Q: The target is the bacterial 50S ribosomal protein L30: MTKTTTGKGMGKMVRVTQVRSAIGGTTRQRESLRGLGLRRIGASAIVQDNPANRGLIRRVQHLLAVEE

The starting antibody Fv, numbered sequentially along each chain, is: VH: QVQLQQSGAELVKPGASVKLSCTPSGFTETFLIIQWVKQRPEQGLEWIGRINLSNGYTKYDPKFQGKATITADTSSNTAYLQLSSLTSEDTAVYYCASKALLGPGDDDKQYWGQGTTVTVSS VL: DIEMTQSPSSLGVSVGEKVTMSCKSSQNLLDEKNKISGLAWYQQKPGQSPKLLIYWASIRESGVPDRFTGTGSGTDFTLTISSVKAEDLAVYYCQQHYSTPRTFGAGTKLELK

A model of the two together, with the target as the first chain:
Amino acid sequence: MTKTTTGKGMGKMVRVTQVRSAIGGTTRQRESLRGLGLRRIGASAIVQDNPANRGLIRRVQHLLAVEE
Amino acid sequence: QVQLQQSGAELVKPGASVKLSCTPSGFTETFLIIQWVKQRPEQGLEWIGRINLSNGYTKYDPKFQGKATITADTSSNTAYLQLSSLTSEDTAVYYCASKALLGPGDDDKQYWGQGTTVTVSS
Amino acid sequence: DIEMTQSPSSLGVSVGEKVTMSCKSSQNLLDEKNKISGLAWYQQKPGQSPKLLIYWASIRESGVPDRFTGTGSGTDFTLTISSVKAEDLAVYYCQQHYSTPRTFGAGTKLELK
Repeated sequence: MTKTTTGKGMGKMVRVTQVRSAIGGTTRQRESLRGLGLRRIGASAIVQDNPANRGLIRRVQHLLAVEE
Repeated sequence: QVQLQQSGAELVKPGASVKLSCTPSGFTETFLIIQWVKQRPEQGLEWIGRINLSNGYTKYDPKFQGKATITADTSSNTAYLQLSSLTSEDTAVYYCASKALLGPGDDDKQYWGQGTTVTVSS
Repeated sequence: DIEMTQSPSSLGVSVGEKVTMSCKSSQNLLDEKNKISGLAWYQQKPGQSPKLLIYWASIRESGVPDRFTGTGSGTDFTLTISSVKAEDLAVYYCQQHYSTPRTFGAGTKLELK
């Protein structure tokens, strides 16, 4: 069996997990969670580390656990 | 420039507790994750857990629950690792590591403290 | 916990040689949506803190020379040093960052012959 090398240049990625509820938050905060693909506590997403996503994460950083 | 400063070496007796500190400096972003890693003499690396400084959320390796407590002071961005009921198995170097996630491009890398040696001896 | 197995445990090389080392995980580390694997490589020189070299299996950390290459996916991963320098003598650890708790392999020690 031939070993396959599959190095993809994906750029920087970061994992985010919603760890607190968005209940009682602002519309901007809920929209930021939606932009990250996060809908409820326990949801996780891996997103590109770019200026747009950084802005989204900063707005809701109190609701997230951010990982590499 | 960017640094993680860890507290000094500890020589402690079995049964005692110790609290280690890790203080980031030089970071321009306030969004930090601090992780703690244990390395016993002549052994590999063990992940203890992490804390998200923005909200205090922690995660632990289950084998360190009850042994380790990770806390933070958000006003100073200092993280702490408390080890309780010390035994000889706790003799190790303890590292903190942090990344200023979501910062401007070239500064977005992982930094490690210099390590704190804890020696548990009777 | 996801168990990480590294081989070989030590490896003797001469400066300028190409080196490969293996890391295998007990569970699949692939994120199917993004087609990336949560695997990192660390370098630790004697008396120093660990240094992140590679994360997401193949992405070099800022400042890491391009002679270091990570490849592989799923459960089987390889770190390659294309032309070893004396400064590369260290223990190399793989670590999965796919799930919690994070787990490290036992390390591969790279030594000069």

A: The structures and effects discussed here are all model predictions, and none has been checked by experiment.

Q: What happens with VH L101W and G103Y together?

A: Predicted affinity stays about the same. In CDR-H3, VH L101 rests against target V66 and E67, whereas tryptophan keeps V66 and reaches V14, D49, R54 and I57. The tyrosine trades the glycine's backbone hydrogen bond to target R54 for contact with R58 and a hydrogen bond to Q61. VH E29 loses its salt bridge to target R58, so gains and losses may cancel. The starting design remains the parent.

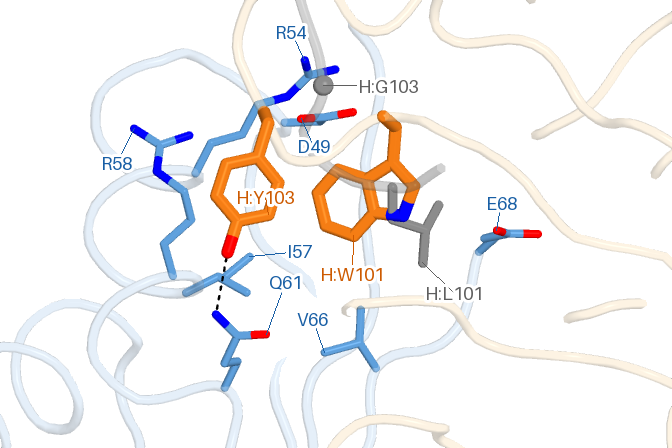
VH L101W and G103Y near target R54, I57, R58, Q61 and V66, with old side chains gray, new ones orange and target residues blue. In every panel, a dashed line is a polar contact in that particular model; the text goes by what most predictions agree on, which may be fewer bonds.

Q: And VH S54D with VL Y55F?

A: No real change in affinity is expected, and neither is kept. VH position 54, in CDR-H2, only grazes target Q61 as serine or aspartate. At VL framework position 55, removing the hydroxyl swaps a faint contact with target K12 for one with G11.

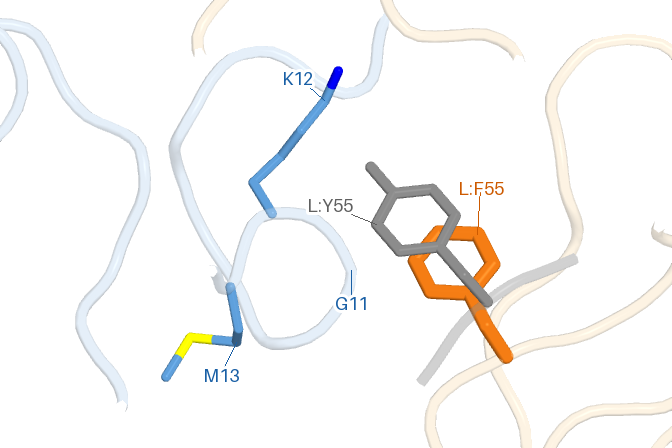
VL Y55F beside target G11, K12 and M13.

Q: What about VH L102W with VL N34T, S58I and R102P?

A: This mutant is expected to reduce affinity and is dropped. In the parent, VH L102 lies against target R54 and I57, VL N34 meets I46, VL R102 forms a salt bridge with E67, and VL S58 has no lasting contact. The mutant cannot be placed reliably, so its contacts are unknown. Crowding by tryptophan or loss of the salt bridge could be responsible.

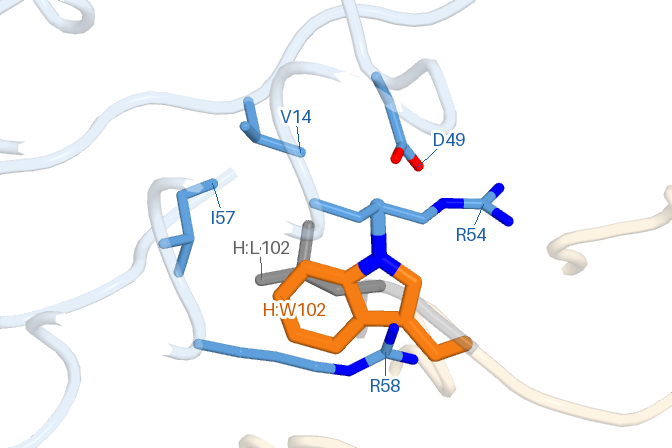
VH L102W among target V14, D49, R54, I57 and R58.

Q: How does VH L102D fare with VL W56D?

A: The predicted effect is strongly negative, so the parent stands. VL W56, in CDR-L2, normally covers target M13, I46 and E68, and VH L102 meets the helix at R54 and I57. No dependable binding mode emerges. Short, charged side chains probably suit these partly hydrophobic surfaces poorly, though the blame cannot be divided.

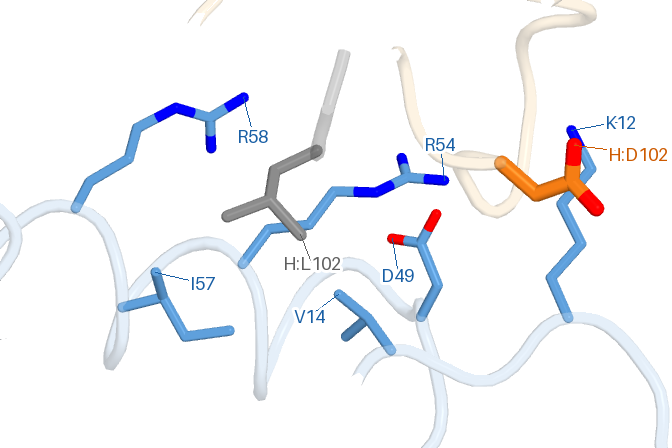
VH L102D, overlaid on the parent's pose, near target R54, I57 and R58.

Q: What do VH I33L and G105P do alongside VL K35G and S58Q?

A: Their predicted effect is neutral, and none is retained. VH position 33 shifts from target V66 to E67, and the proline loses the backbone hydrogen bond that VH G105 makes to target K12. VL position 35 stays clear of the target, while VL Q58 brushes G7 and M10. New hydrogen bonds, from VH Q110 to target E68 and VL N34 to the I46 backbone, may compensate.

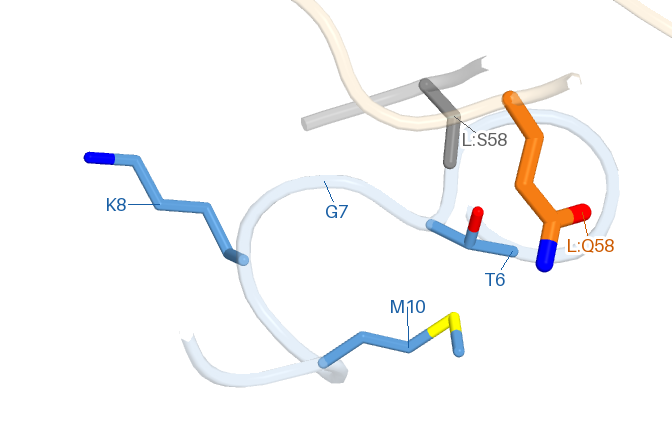
VL S58Q near target T6, G7, K8 and M10.

Q: What about VH N55D alone?

A: It is expected to reduce affinity sharply and is discarded. In CDR-H2, VH N55 hydrogen-bonds to the backbone of target Q61 and L64, and through its own backbone to R20. The mutant has no reliable pose. Aspartate is similar in size but lacks the amide hydrogen donor, so it probably leaves a negative charge facing backbone carbonyls.

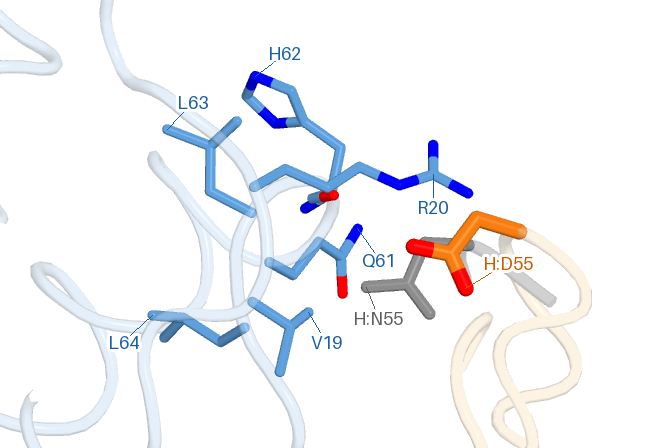
VH N55D, overlaid on the parent's pose, beside target R20, Q61 and L64.

Q: And nearby VH N52S?

A: Affinity is predicted to be essentially unchanged, so the parent stays. The asparagine touches target A65 and hydrogen-bonds to the V66 backbone. The shorter serine does neither, while VL N34 gains a bond to the target I46 backbone. The contacts of VH N52 appear dispensable.

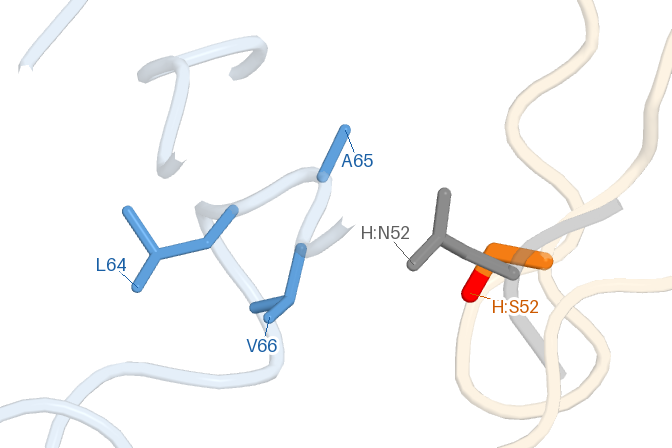
VH N52S beside target L64, A65 and V66.

Q: What does VH P104Q do?

A: Its predicted effect is negligible, and it is not kept. This CDR-H3 proline has no persistent contact, whereas glutamine leans against target R54. Meanwhile VH I33 loses touch with target V66, which may offset the gain.

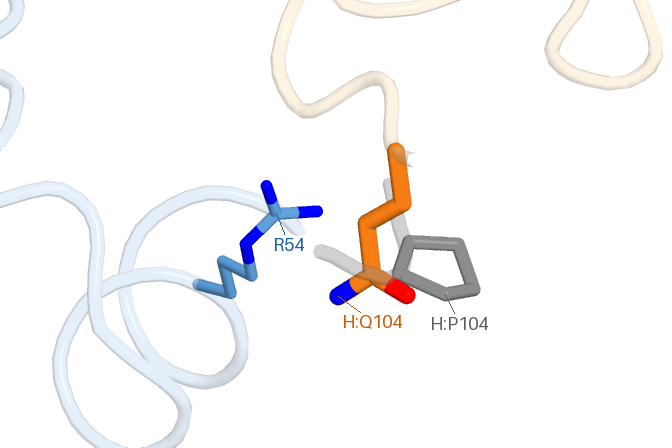
VH P104Q next to target R54.

Q: How about VH I33G with D108N?

A: The pair is expected to enhance affinity and becomes the parent. Glycine at CDR-H1 position 33 gives up the contact with target V66. In CDR-H3, VH D108 only skims target K12, and asparagine also lightly touches D49 and R54. These contacts hardly explain the gain. Removing a negative charge near target D49, or giving the loops more room, might help, but neither substitution is seen alone.

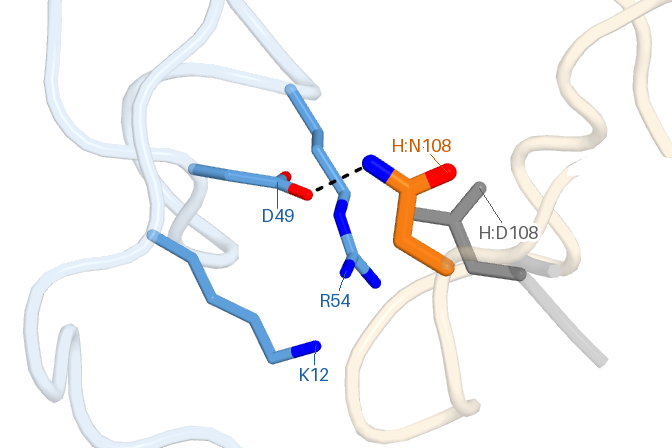
VH D108N near target K12, D49 and R54.

Q: What comes of VH T30D, N52D and S54T with VL S62A?

A: The predicted effect is negative, and the parent is unchanged. VH N52 now hydrogen-bonds to the backbone of target L64; aspartate loses that bond while staying against A65. VH T54 presses more closely on target Q61, VH D30 newly grazes it, and VL position 62 remains out of contact. Since serine is tolerated at VH 52, an added charge near the target backbone is a likelier culprit than the lost bond, though this is uncertain.

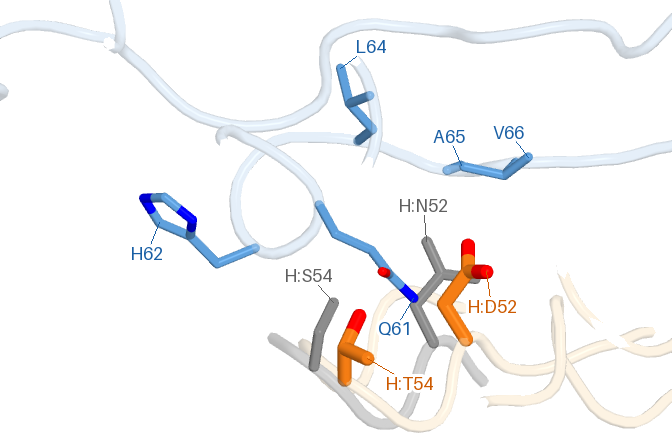
VH N52D and S54T near target Q61, L64 and A65.

Q: And VH N55H with P104I?

A: These are expected to reduce affinity and are set aside. Histidine preserves the hydrogen bond from VH N55 to the target L64 backbone and adds contact with R20 and H62. Isoleucine brushes target R54, which the proline does not. The contacts offer no clear cause, although the ring may fit less comfortably than the amide.

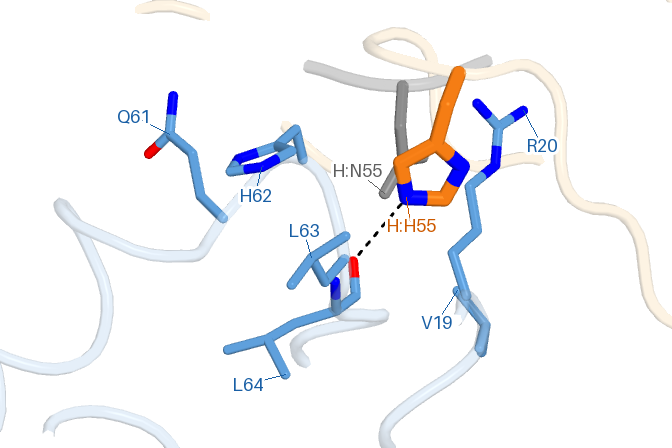
VH N55H among target R20, Q61, H62 and L64.

Q: What happens when VH N52S joins VL N34M, R60W and Y98S?

A: The predicted effect is positive, making this the new parent. In CDR-L1, methionine extends the contact of VL N34 with target I46 to include M13, a good hydrophobic match. In CDR-L2, tryptophan reaches target K3 and T4, where arginine has no stable partner. VL position 98 grazes target R15 either way, and VH S52 gives up the L64 hydrogen bond. Elsewhere, VH L32 meets target V66, VH Q110 bonds to E68, and VL Y55 settles against K12. VH N52S is neutral alone in the starting design, so the VL substitutions plausibly drive the gain.

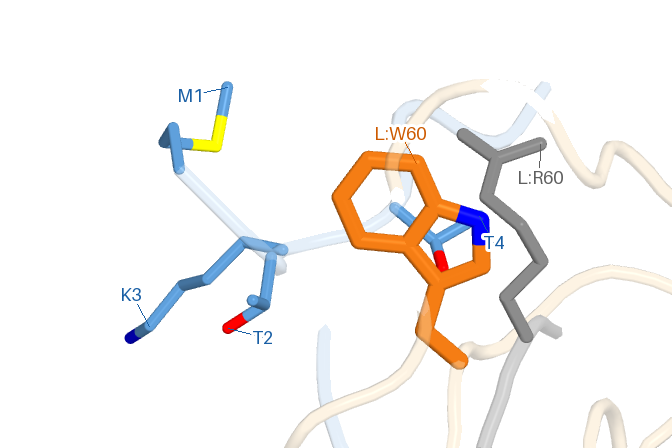
VL R60W beside target M1, T2, K3 and T4.

Q: What about VL Y55L alone?

A: It is expected to enhance affinity and is carried forward. The tyrosine lies against target K12, whereas leucine meets E68, the last residue of the chain. VH R50 gains a salt bridge to target E67 and VL R102 a hydrogen bond to the E68 backbone, though VH D106 loses its backbone bond to R54. The smaller side chain probably lets the target's acidic end settle between VH and VL.

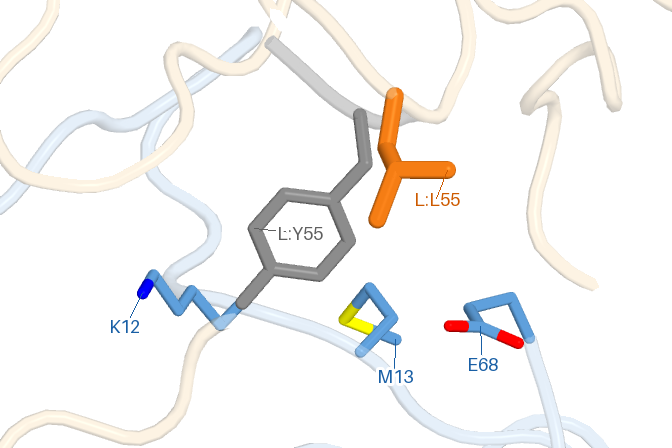
VL Y55L near target K12, M13 and E68.

Q: How does VH F31L do with VL D31S, L55F and S98W?

A: Affinity is predicted to fall, so the parent stays. VL F55 contacts target K12 instead of E68, and VL S31 has a weaker hold on I46 than the aspartate. VL W98, in CDR-L3, adds contact with target R15 and I46. A backbone bond to R15 passes to it from VL H97, which bonds to E68 instead. VH R50 loses a hydrogen bond to the target V66 backbone, and VH position 31 stays out of contact. The returning ring at VL 55 is a plausible cause, but is not isolated.

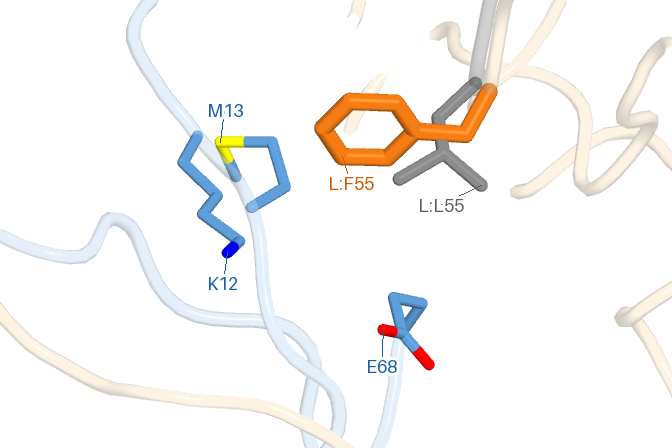
VL L55F near target K12, M13 and E68.

Q: And VH P104Q with VL L55Y?

A: The predicted effect is negative, and neither is kept. Neither residue at VH 104 holds onto the target here. Tyrosine at VL 55 leaves target E68 and merely brushes K12, and VL R102 loses its bond to the E68 backbone. With VH P104Q neutral earlier, the reversal at VL 55 is the likely reason.

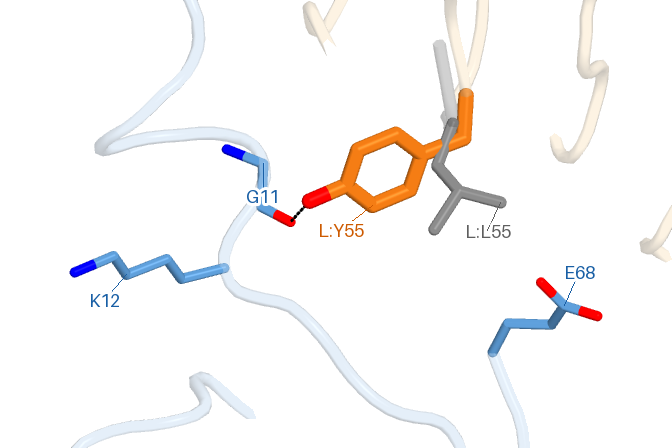
VL L55Y near target G11, K12 and E68.

Q: What about VH Y57I and D106S with VL D31Q and I36V?

A: This mutant is expected to reduce affinity and is not adopted. In CDR-H2, VH Y57 spans target V19 and A65, but isoleucine reaches only V19. The other substituted positions keep their partners: VH 106 grazes target R54, VL 31 meets I46 and VL 36 meets M13. VH N55 loses contact with target H62, and VH L101 with I57. This thinner coverage may outweigh new contacts with target K12 and E68.

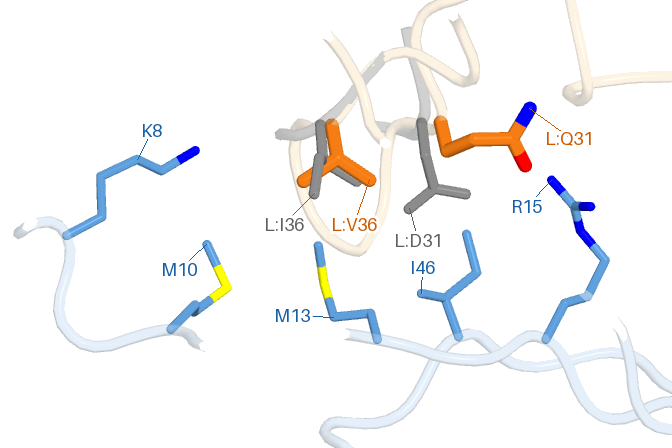
VL I36V and D31Q near target M10, M13, R15 and I46.

Q: Which design is best overall?

A: The one carrying VH I33G, N52S and D108N with VL N34M, Y55L, R60W and Y98S. It is expected to enhance affinity greatly over the start, although its modelled interface is only moderately certain. Its sequence is: VH: QVQLQQSGAELVKPGASVKLSCTPSGFTETFLGIQWVKQRPEQGLEWIGRISLSNGYTKYDPKFQGKATITADTSSNTAYLQLSSLTSEDTAVYYCASKALLGPGDDNKQYWGQGTTVTVSS VL: DIEMTQSPSSLGVSVGEKVTMSCKSSQNLLDEKMKISGLAWYQQKPGQSPKLLILWASIWESGVPDRFTGTGSGTDFTLTISSVKAEDLAVYYCQQHSSTPRTFGAGTKLELK

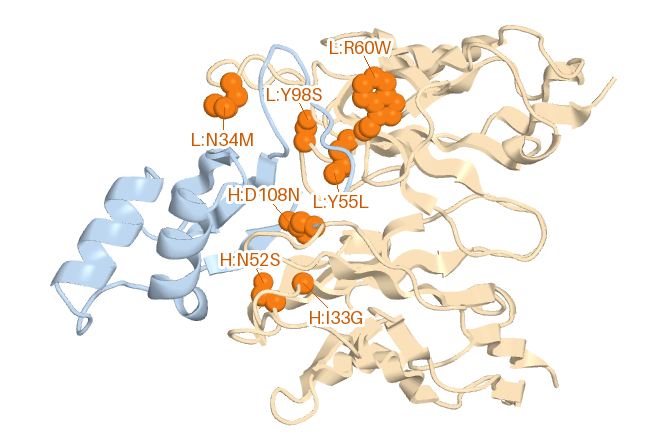
The final complex, with the target pale blue, the binder pale orange and side chains that differ from the start as orange spheres.

Q: What does this target want from a binder?

A: The predictions favor positive charges around target E67, supplied by VH R50, VH K59 and VL R102, and an acidic VH E29 opposite target R58. They favor a compact leucine at VL 55 against target E68, the only gain traced to a single substitution.

Target M13 and I46 suit hydrophobic cover from VL M34 and W56, helped by VL I36. VH L101 meets target I57, and the ring of VH Y57 spans V19 and A65. The target backbone around H62 and L64 suits a neutral hydrogen donor, the amide of VH N55.

The clearest thing to avoid is aspartate at VH 55, followed by an aromatic ring at VL 55 in place of leucine. Replacing VH L102, VL W56 or VL R102 also looks risky, though that evidence comes only from combined substitutions. Extra contacts alone do not reliably raise predicted affinity.